Fitting a nanobody to an acidic helix of dUTPase

A protein surface that mixes carboxylates with hydrocarbon makes two demands on a binder: charged groups need polar partners or continued access to water, while nonpolar groups need close-fitting cover. The dUTPase of Salicibibacter halophilus presents such a site, an acidic helix beside a largely hydrophobic patch, and the binder here is a nanobody. All structures and changes in binding described below come from prediction, not from experiment.

Target sequence: MERLQRRGGDLMDLQKLLETQRELDESIIEKHNLQGMDRLPFLFQALIVELGEVQNDWRGFKFWSNDPNPREGLLEEYVDVTHFFLSIAIHQGWEKALFLYEEQVDGAIEEVEAKEDVSETFIELNNMITESYMKRESEEKIISYTLPEYFFRMAWGVFLAIGKEAFGFTLEQVEEAYFEKNQVNHERQANGY

Starting nanobody: QVQLVESGGGLVQPGGSLRLSCAASGFTIRKHRMSWVRQAPGEGFEWVSSIGLRGRTYDGDSAKGRFTTSRDDAKNTLYLQMSNLQPEDTGVYYCATSPGWLVGEGYSSWGQGTQVTVSS

Backbone model:
Amino acid sequence: MERLQRRGGDLMDLQKLLETQRELDESIIEKHNLQGMDRLPFLFQALIVELGEVQNDWRGFKFWSNDPNPREGLLEEYVDVTHFFLSIAIHQGWEKALFLYEEQVDGAIEEVEAKEDVSETFIELNNMITESYMKRESEEKIISYTLPEYFFRMAWGVFLAIGKEAFGFTLEQVEEAYFEKNQVNHERQANGY
Amino acid sequence: QVQLVESGGGLVQPGGSLRLSCAASGFTIRKHRMSWVRQAPGEGFEWVSSIGLRGRTYDGDSAKGRFTTSRDDAKNTLYLQMSNLQPEDTGVYYCATSPGWLVGEGYSSWGQGTQVTVSS
Repeated sequence: MERLQRRGGDLMDLQKLLETQRELDESIIEKHNLQGMDRLPFLFQALIVELGEVQNDWRGFKFWSNDPNPREGLLEEYVDVTHFFLSIAIHQGWEKALFLYEEQVDGAIEEVEAKEDVSETFIELNNMITESYMKRESEEKIISYTLPEYFFRMAWGVFLAIGKEAFGFTLEQVEEAYFEKNQVNHERQANGY
Repeated sequence: QVQLVESGGGLVQPGGSLRLSCAASGFTIRKHRMSWVRQAPGEGFEWVSSIGLRGRTYDGDSAKGRFTTSRDDAKNTLYLQMSNLQPEDTGVYYCATSPGWLVGEGYSSWGQGTQVTVSS
């Protein structure tokens, strides 16, 4: 682990998020007897679905609407995507891919800012996510990452940059919302979800 | 044809300074994120620094506090001002276009490199 995520003076304790997510994932695996099941396609499907819900609540691509403003639930949808990024990282052993340098996050934010319409950035993000899954058996390396792991790392960086630049979320807001949502998910699993 | 040509390398004593240049042709440098990358003898490539479209600079660990990246849009040239050089800064320095989303990772076009040697 090289350093904490940081944007505009905010901090996110990614190690703590991963530890918390691991506990939830282990609870789900145990409760539903999922040991040995290949959950990867379902985790990627869930990531794709939740990212679509983020875009739908963001509303900025809806050129036909008189109300292009984001819905109140946008942060909750953003956190649902965060949940599945963490779960995939744990499932694949890709935790290190989520640890970006501050400069990398800032650079991605600059790229998002440079675009007039963030919809193209969402299209690139969707492509990175699908490439990460479709290339999952590739042994090709980029730096110290396999190709699918590197697409996943890029997707995470772009996702963080969208959160800051397009949505105005601080990392602290995302972290707080993540922990609140994780507590609810734990309760649902304990009560028969 | 896209070309990047580095110059300004040489032999310097520890604590010395050098300014590297990267002359670009075949494209407009200010429309791309540009990077300096170095390779020490027997080592892999190390990201040194980058400059974005809006002129913001991004420094790798080795560059912080010692190296300054800039560009001259009129000359279509990227610069790396290096100060307080140490033997571990010895290597070949390349400039490159950096279209990747994550600075320090992902390069497209490279120059030939210029040798920097720091030795007493």

Residues are numbered sequentially along each chain, without an antibody numbering scheme. At the start, binder Arg33 in CDR1 and Arg56 in CDR2 form salt bridges with target Glu111 and Asp106, respectively. CDR3 lays Trp101 and Leu102 against a patch that includes target Met128, Met154 and Val158. Each variant is built on the best design so far, the incumbent, and compared with it. All substitutions are in the binder.

The first variant combines Arg33Tyr in CDR1 with Trp101Phe, Leu102Phe and Gly106Ala in CDR3. Predicted affinity decreases sharply, and the starting design stays. The substitutions remove the salt bridge to target Glu111 and the indole that hydrogen-bonds to target Glu124. The model finds no reliable placement for this variant, so its new contacts cannot explain the loss.

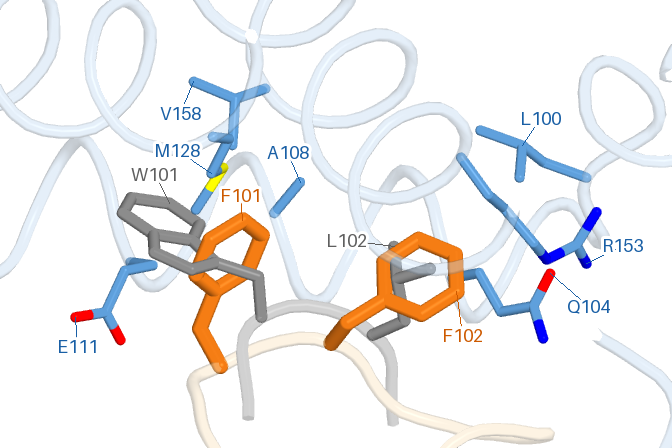
Trp101Phe and Leu102Phe near target Leu100, Glu111, Met128 and Val158, with old side chains gray, new ones orange and target residues blue. These views use one predicted model apiece and draw its polar contacts as dashes; the description keeps to bonds found in a majority of the models.

Arg33Gln, Arg56Lys, Asp59Asn and Glu105Pro alter all three loops. This variant is much less likely to bind, by the model, and is discarded. Binder Glu105 had hydrogen-bonded to target Gln104 and Tyr150 and paired with target Arg153, which a proline side chain cannot do. Two other salt-bridging residues change too, and the binding geometry is uncertain, so the cause stays open.

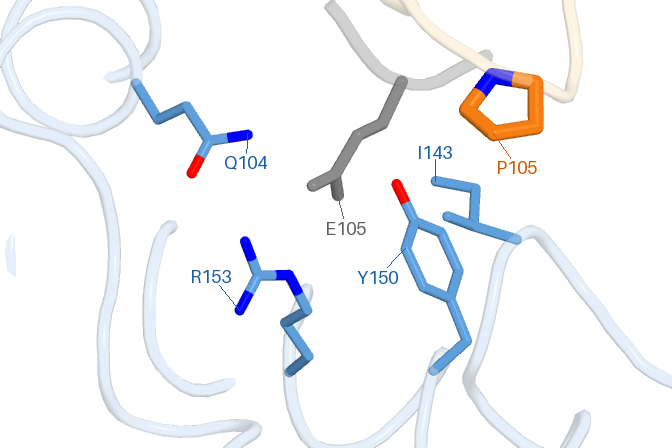
Glu105Pro, laid onto the earlier design's pose, with target Gln104, Ile143, Tyr150 and Arg153.

Arg33Tyr is next paired with Arg54Leu in CDR2. The predicted effect is strongly positive, and this variant becomes the incumbent. Binder Tyr33 gives up the salt bridge and hydrogen-bonds to the backbone of target Gly107 and Glu111. Binder Leu54 lies against target Glu110, Glu113 and Ala114, where arginine's side chain had rested only on the alanine. Binder Leu53 and Gly55 gain backbone hydrogen bonds to target Glu110. A closer fit of CDR2 to the helix may outweigh the loss of two positive charges, though the substitutions cannot be credited separately.

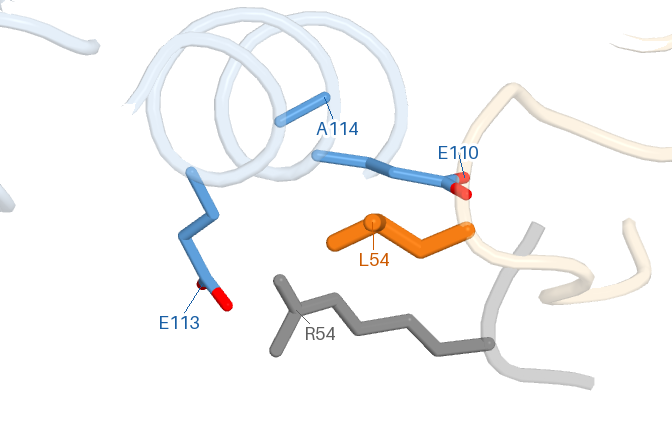
Arg54Leu beside target Glu110, Glu113 and Ala114.

Tyr33Arg, together with Trp101Phe, Val103Pro and Ser108Gly in CDR3, is predicted to weaken binding and is not kept. The salt bridge to target Glu111 returns, but binder Phe101 sits toward target Glu124 and Met128, away from the Gly107, Ala108 and Met154 that tryptophan covered. Binder Pro103 lacks valine's backbone hydrogen bond to target Gln104, and position 108 makes no lasting contact. Restoring the ion pair is evidently not enough to offset the other changes.

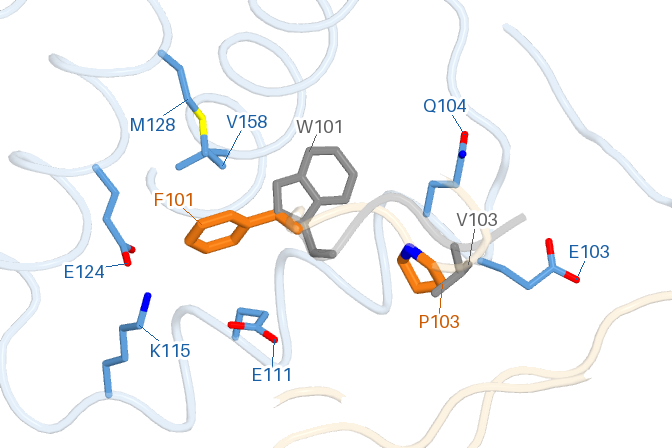
Trp101Phe and Val103Pro with target Gln104, Glu111, Glu124 and Met128.

With Tyr33Phe and the CDR2 substitutions Gly52Leu, Leu53Gln and Leu54Ser, predicted affinity falls steeply, so the incumbent stands. Phenylalanine cannot make tyrosine's hydrogen bonds, and removing both leucines uncovers target Ala114. The nanobody shifts, and binder Gly55 and Arg56 lose their backbone hydrogen bonds to target Glu110. The bulky Leu52, now against target Asp106 and Glu110, may be levering the loop out of position.

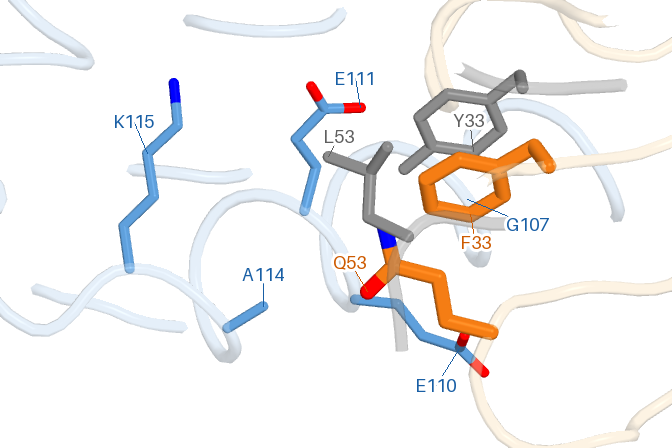
Tyr33Phe and Leu53Gln with target Gly107, Glu110, Glu111 and Ala114.

Ser98Gln, Gly100Thr, Trp101Phe and Leu102Phe all lie in CDR3. The result is expected to be a stronger binder and becomes the incumbent. Binder Thr100 reaches target Tyr150 and Met154, where glycine had no lasting contact, while Gln98 stays clear of the target. Binder Phe101 covers less than tryptophan, but Phe102 takes over contact with target Leu100 and Gly157. The rings appear to share the patch between them. Both were present in the first variant, which suggests that their value depends on the surrounding sequence.

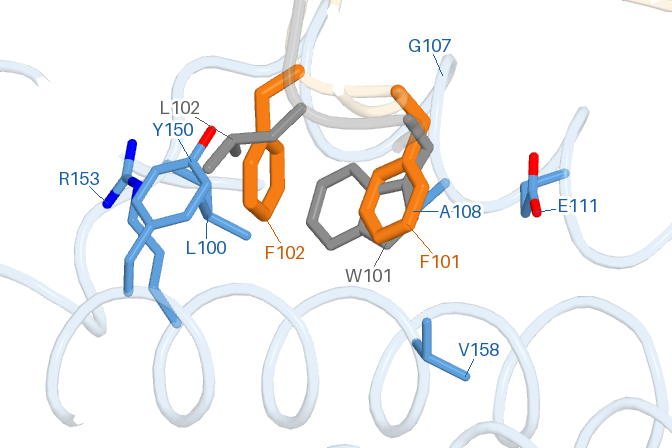
Trp101Phe and Leu102Phe among target Leu100, Ala108, Arg153 and Val158.

For Tyr33Met with Phe102Ile, the predicted effect is negative, and neither is retained. Binder Met33 only grazes target Gly107 and loses tyrosine's hydrogen bonds to the helix backbone. Binder Ile102 keeps most of the ring's neighbors but falls short of target Gly157, and the nanobody moves. A glycine leaves space on a helix surface that a flat ring may fill better than a short, branched side chain.

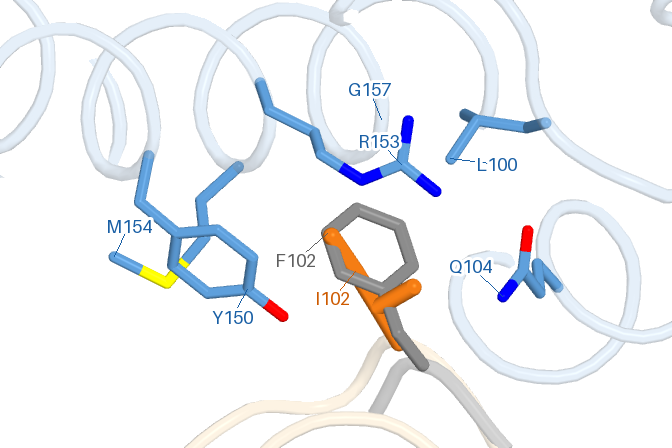
Phe102Ile with target Leu100, Arg153, Met154 and Gly157.

Leu53Tyr and Tyr58Asp, both in CDR2, are predicted to weaken binding greatly and are dropped. Binder Leu53 had rested on target Ala114, while Tyr58 had lain across target Asp106 and Gly107, hydrogen-bonding to the Asp106 backbone and to Glu110. Aspartate removes that ring and would bring negative charge to an acidic surface. This explanation is tentative, since the variant cannot be placed with confidence.

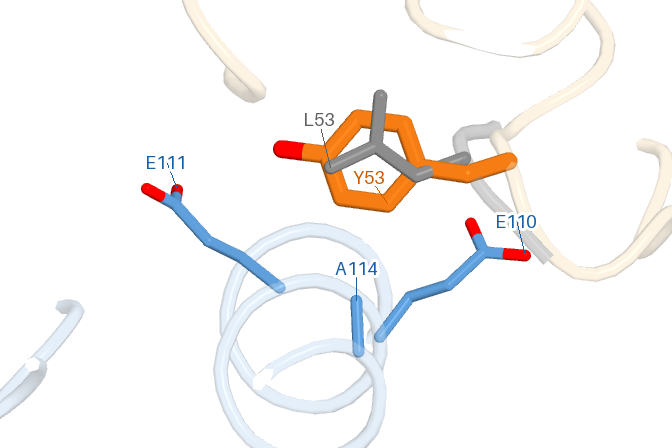
Leu53Tyr near target Glu110, Glu111 and Ala114.

The variant carrying Tyr58Ile and Phe102Leu is expected to be a much weaker binder and is set aside. Binder Ile58 touches target Glu103 but makes none of tyrosine's hydrogen bonds, and Leu102 loses target Leu100 and Gly157. Binder Tyr33 and Leu53 also lose hydrogen bonds to the helix. Isoleucine is uncharged, so repulsion cannot explain both results at position 58. The missing phenol is their common feature, although each variant carries a second substitution.

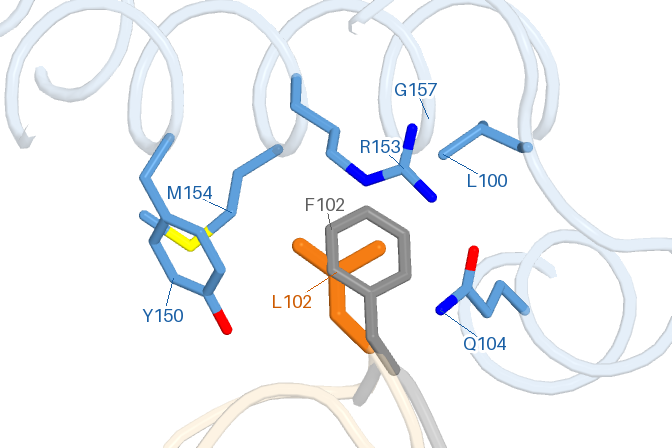
Phe102Leu with target Leu100, Tyr150, Met154 and Gly157.

Val103Pro and Gly106Ala change CDR3 again. Predicted affinity increases, making this the incumbent. Binder Pro103 trades a backbone hydrogen bond to target Gln104 for close contact with it, and Ala106 just brushes target Ile142 and Ile143. Framework Trp47 now meets target Glu103 and binder Phe101 reaches target Met128, although binder Tyr33 loses its bonds to the helix backbone. Both substitutions restrict backbone motion and may help preorganize the loop. Each appeared earlier in a rejected variant, so any benefit probably depends on context.

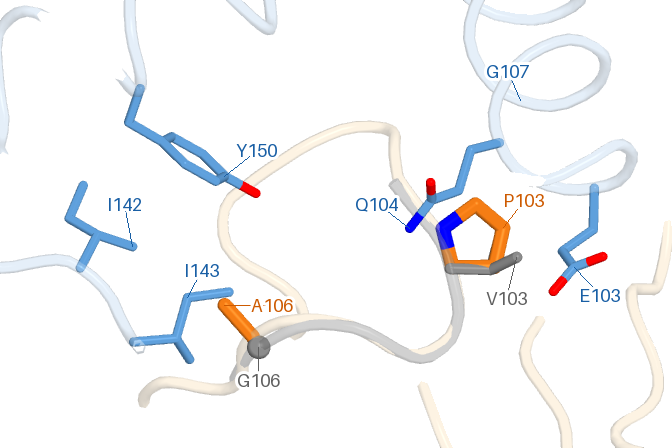
Val103Pro and Gly106Ala with target Glu103, Gln104, Ile142 and Ile143.

Leu53Asn with Asp59Tyr, in CDR2, leaves predicted affinity essentially unchanged, and the incumbent remains. Binder Asn53 gives up contact with target Ala114 but keeps the backbone hydrogen bond to target Glu110. Position 59 loses only a marginal contact with target Gln5. At position 53, the backbone seems to matter more than the leucine side chain.

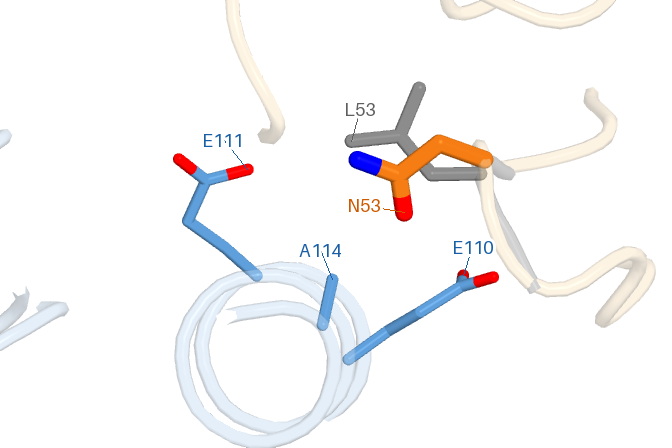
Leu53Asn beside target Glu110, Glu111 and Ala114.

Tyr33Phe and Phe101Tyr remove one hydroxyl and add another. The predicted effect is neutral, and they are not adopted. Binder Phe33 exchanges a hydrogen bond to target Glu111 for contact with target Gly107 and Glu110. Binder Tyr101 loses target Val158 but hydrogen-bonds to the backbone of target Met154. Either ring may serve at each position, or the two effects may cancel.

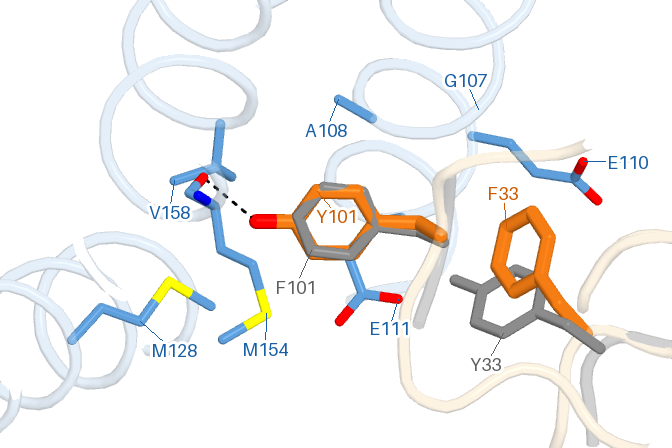
Phe101Tyr and Tyr33Phe with target Gly107, Glu111, Met154 and Val158.

With Leu53Gln and Arg56Met in CDR2, the nanobody is far less likely to bind, by the model, and the incumbent is kept. Binder Arg56 had lain along target Glu110 and formed a salt bridge with target Glu113, which methionine cannot make. The apparent tolerance of asparagine at position 53 casts suspicion on the lost arginine. However, both variants with Gln53 fare badly, and no dependable geometry emerges here to settle the question.

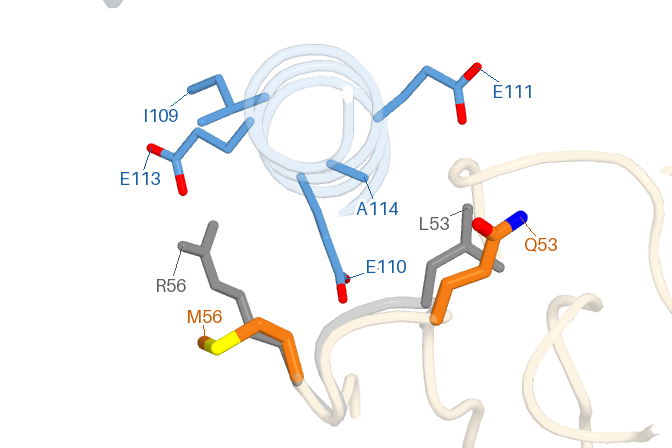
Arg56Met and Leu53Gln, laid onto the earlier design's pose, with target Glu110, Glu113 and Ala114.

Phe102Val with Pro103His, in CDR3, is predicted to weaken binding and is rejected. Binder Val102 touches only target Gln104 and Tyr150, giving up target Leu100, Arg153, Met154 and Gly157. Binder His103 restores the backbone hydrogen bond to target Gln104 but loses proline's packing. The recovered bond apparently cannot pay for leaving so much of the patch uncovered.

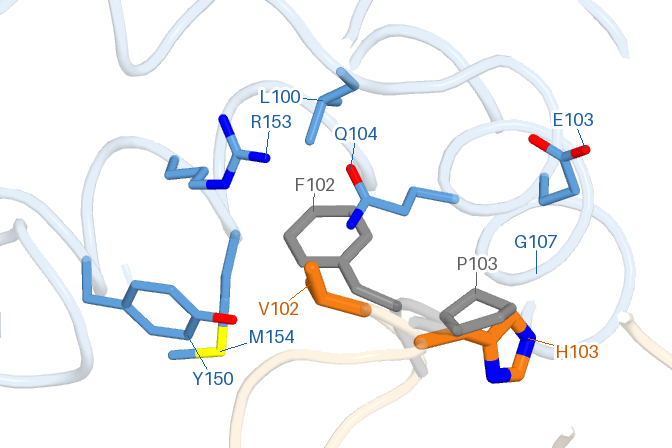
Phe102Val and Pro103His with target Leu100, Gln104, Arg153 and Met154.

Leu54Arg, Thr100Gly, Phe101Trp and Phe102Leu restore four starting residues. The predicted effect is strongly negative, and the incumbent holds. Binder Arg54 keeps only the contact with target Ala114, and binder Leu53 loses its backbone bond to target Glu110 as the nanobody shifts. Binder Trp101 contacts the patch broadly, and Gly100 and Leu102 gain backbone bonds to target Tyr150, but threonine's packing is gone and Leu102 again misses target Leu100 and Gly157. The new CDR3 bonds may come at the expense of CDR2's fit.

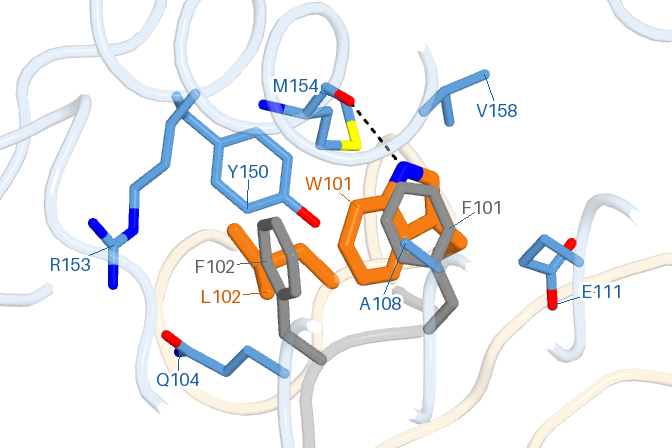
Phe101Trp and Phe102Leu with target Ala108, Tyr150, Met154 and Val158.

Combining Leu53Asn, Thr100Ser, Phe101Tyr and Pro103Lys lowers predicted affinity greatly, and the variant is not kept. Its position on the target is unresolved. Binder Asn53 and Tyr101 each occurred in a neutral variant, which points tentatively to the other two substitutions. Serine lacks the methyl group of the threonine that met target Tyr150 and Met154, and lysine replaces a rigid ring against target Glu103 and Gln104 with a flexible chain.

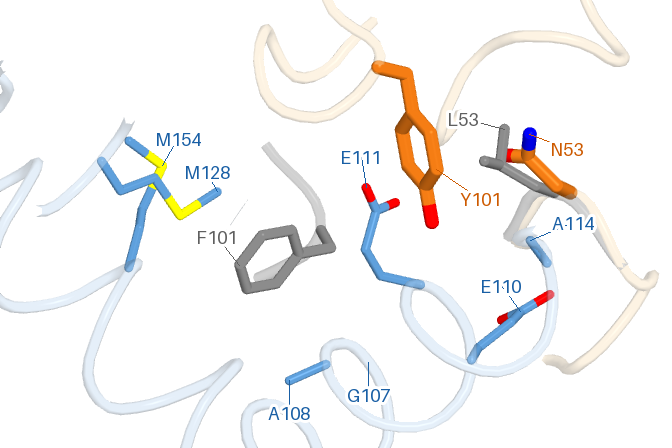
Phe101Tyr and Leu53Asn, laid onto the earlier design's pose, with target Gly107, Glu110, Ala114 and Met154.

The best design overall carries Arg33Tyr, Arg54Leu, Ser98Gln, Gly100Thr, Trp101Phe, Leu102Phe, Val103Pro and Gly106Ala. It is expected to be a much stronger binder than the starting nanobody, and its interface is modelled with confidence.

Final nanobody: QVQLVESGGGLVQPGGSLRLSCAASGFTIRKHYMSWVRQAPGEGFEWVSSIGLLGRTYDGDSAKGRFTTSRDDAKNTLYLQMSNLQPEDTGVYYCATQPTFFPGEAYSSWGQGTQVTVSS

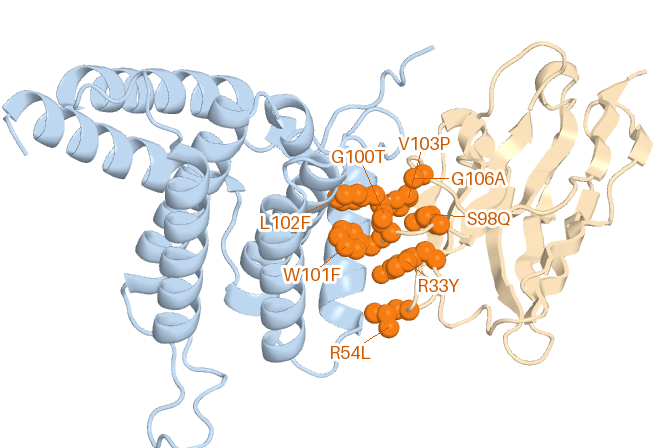
The final complex, with the target pale blue, the binder pale orange and side chains that differ from the start as orange spheres.

Along the acidic helix, the predictions favor close fit over added positive charge. Binder residues 53 to 56 hold target Glu110 through their backbone, with leucine at 54 covering the helix and arginine at 56 pairing with target Glu113. Position 58 appears to need tyrosine's ring and hydroxyl, while position 33 suits an aromatic ring. On the hydrophobic patch, the favored CDR3 has threonine at 100, phenylalanine or perhaps tyrosine at 101, phenylalanine at 102 and proline at 103, with Glu105 bridging to target Arg153.

The predictions discourage smaller aliphatic residues at binder position 102, bulk at 52, a return to arginine at 33 or 54, and removal of Arg56, Tyr58 or Glu105. Because every variant changes several residues, these preferences are best supported as a set.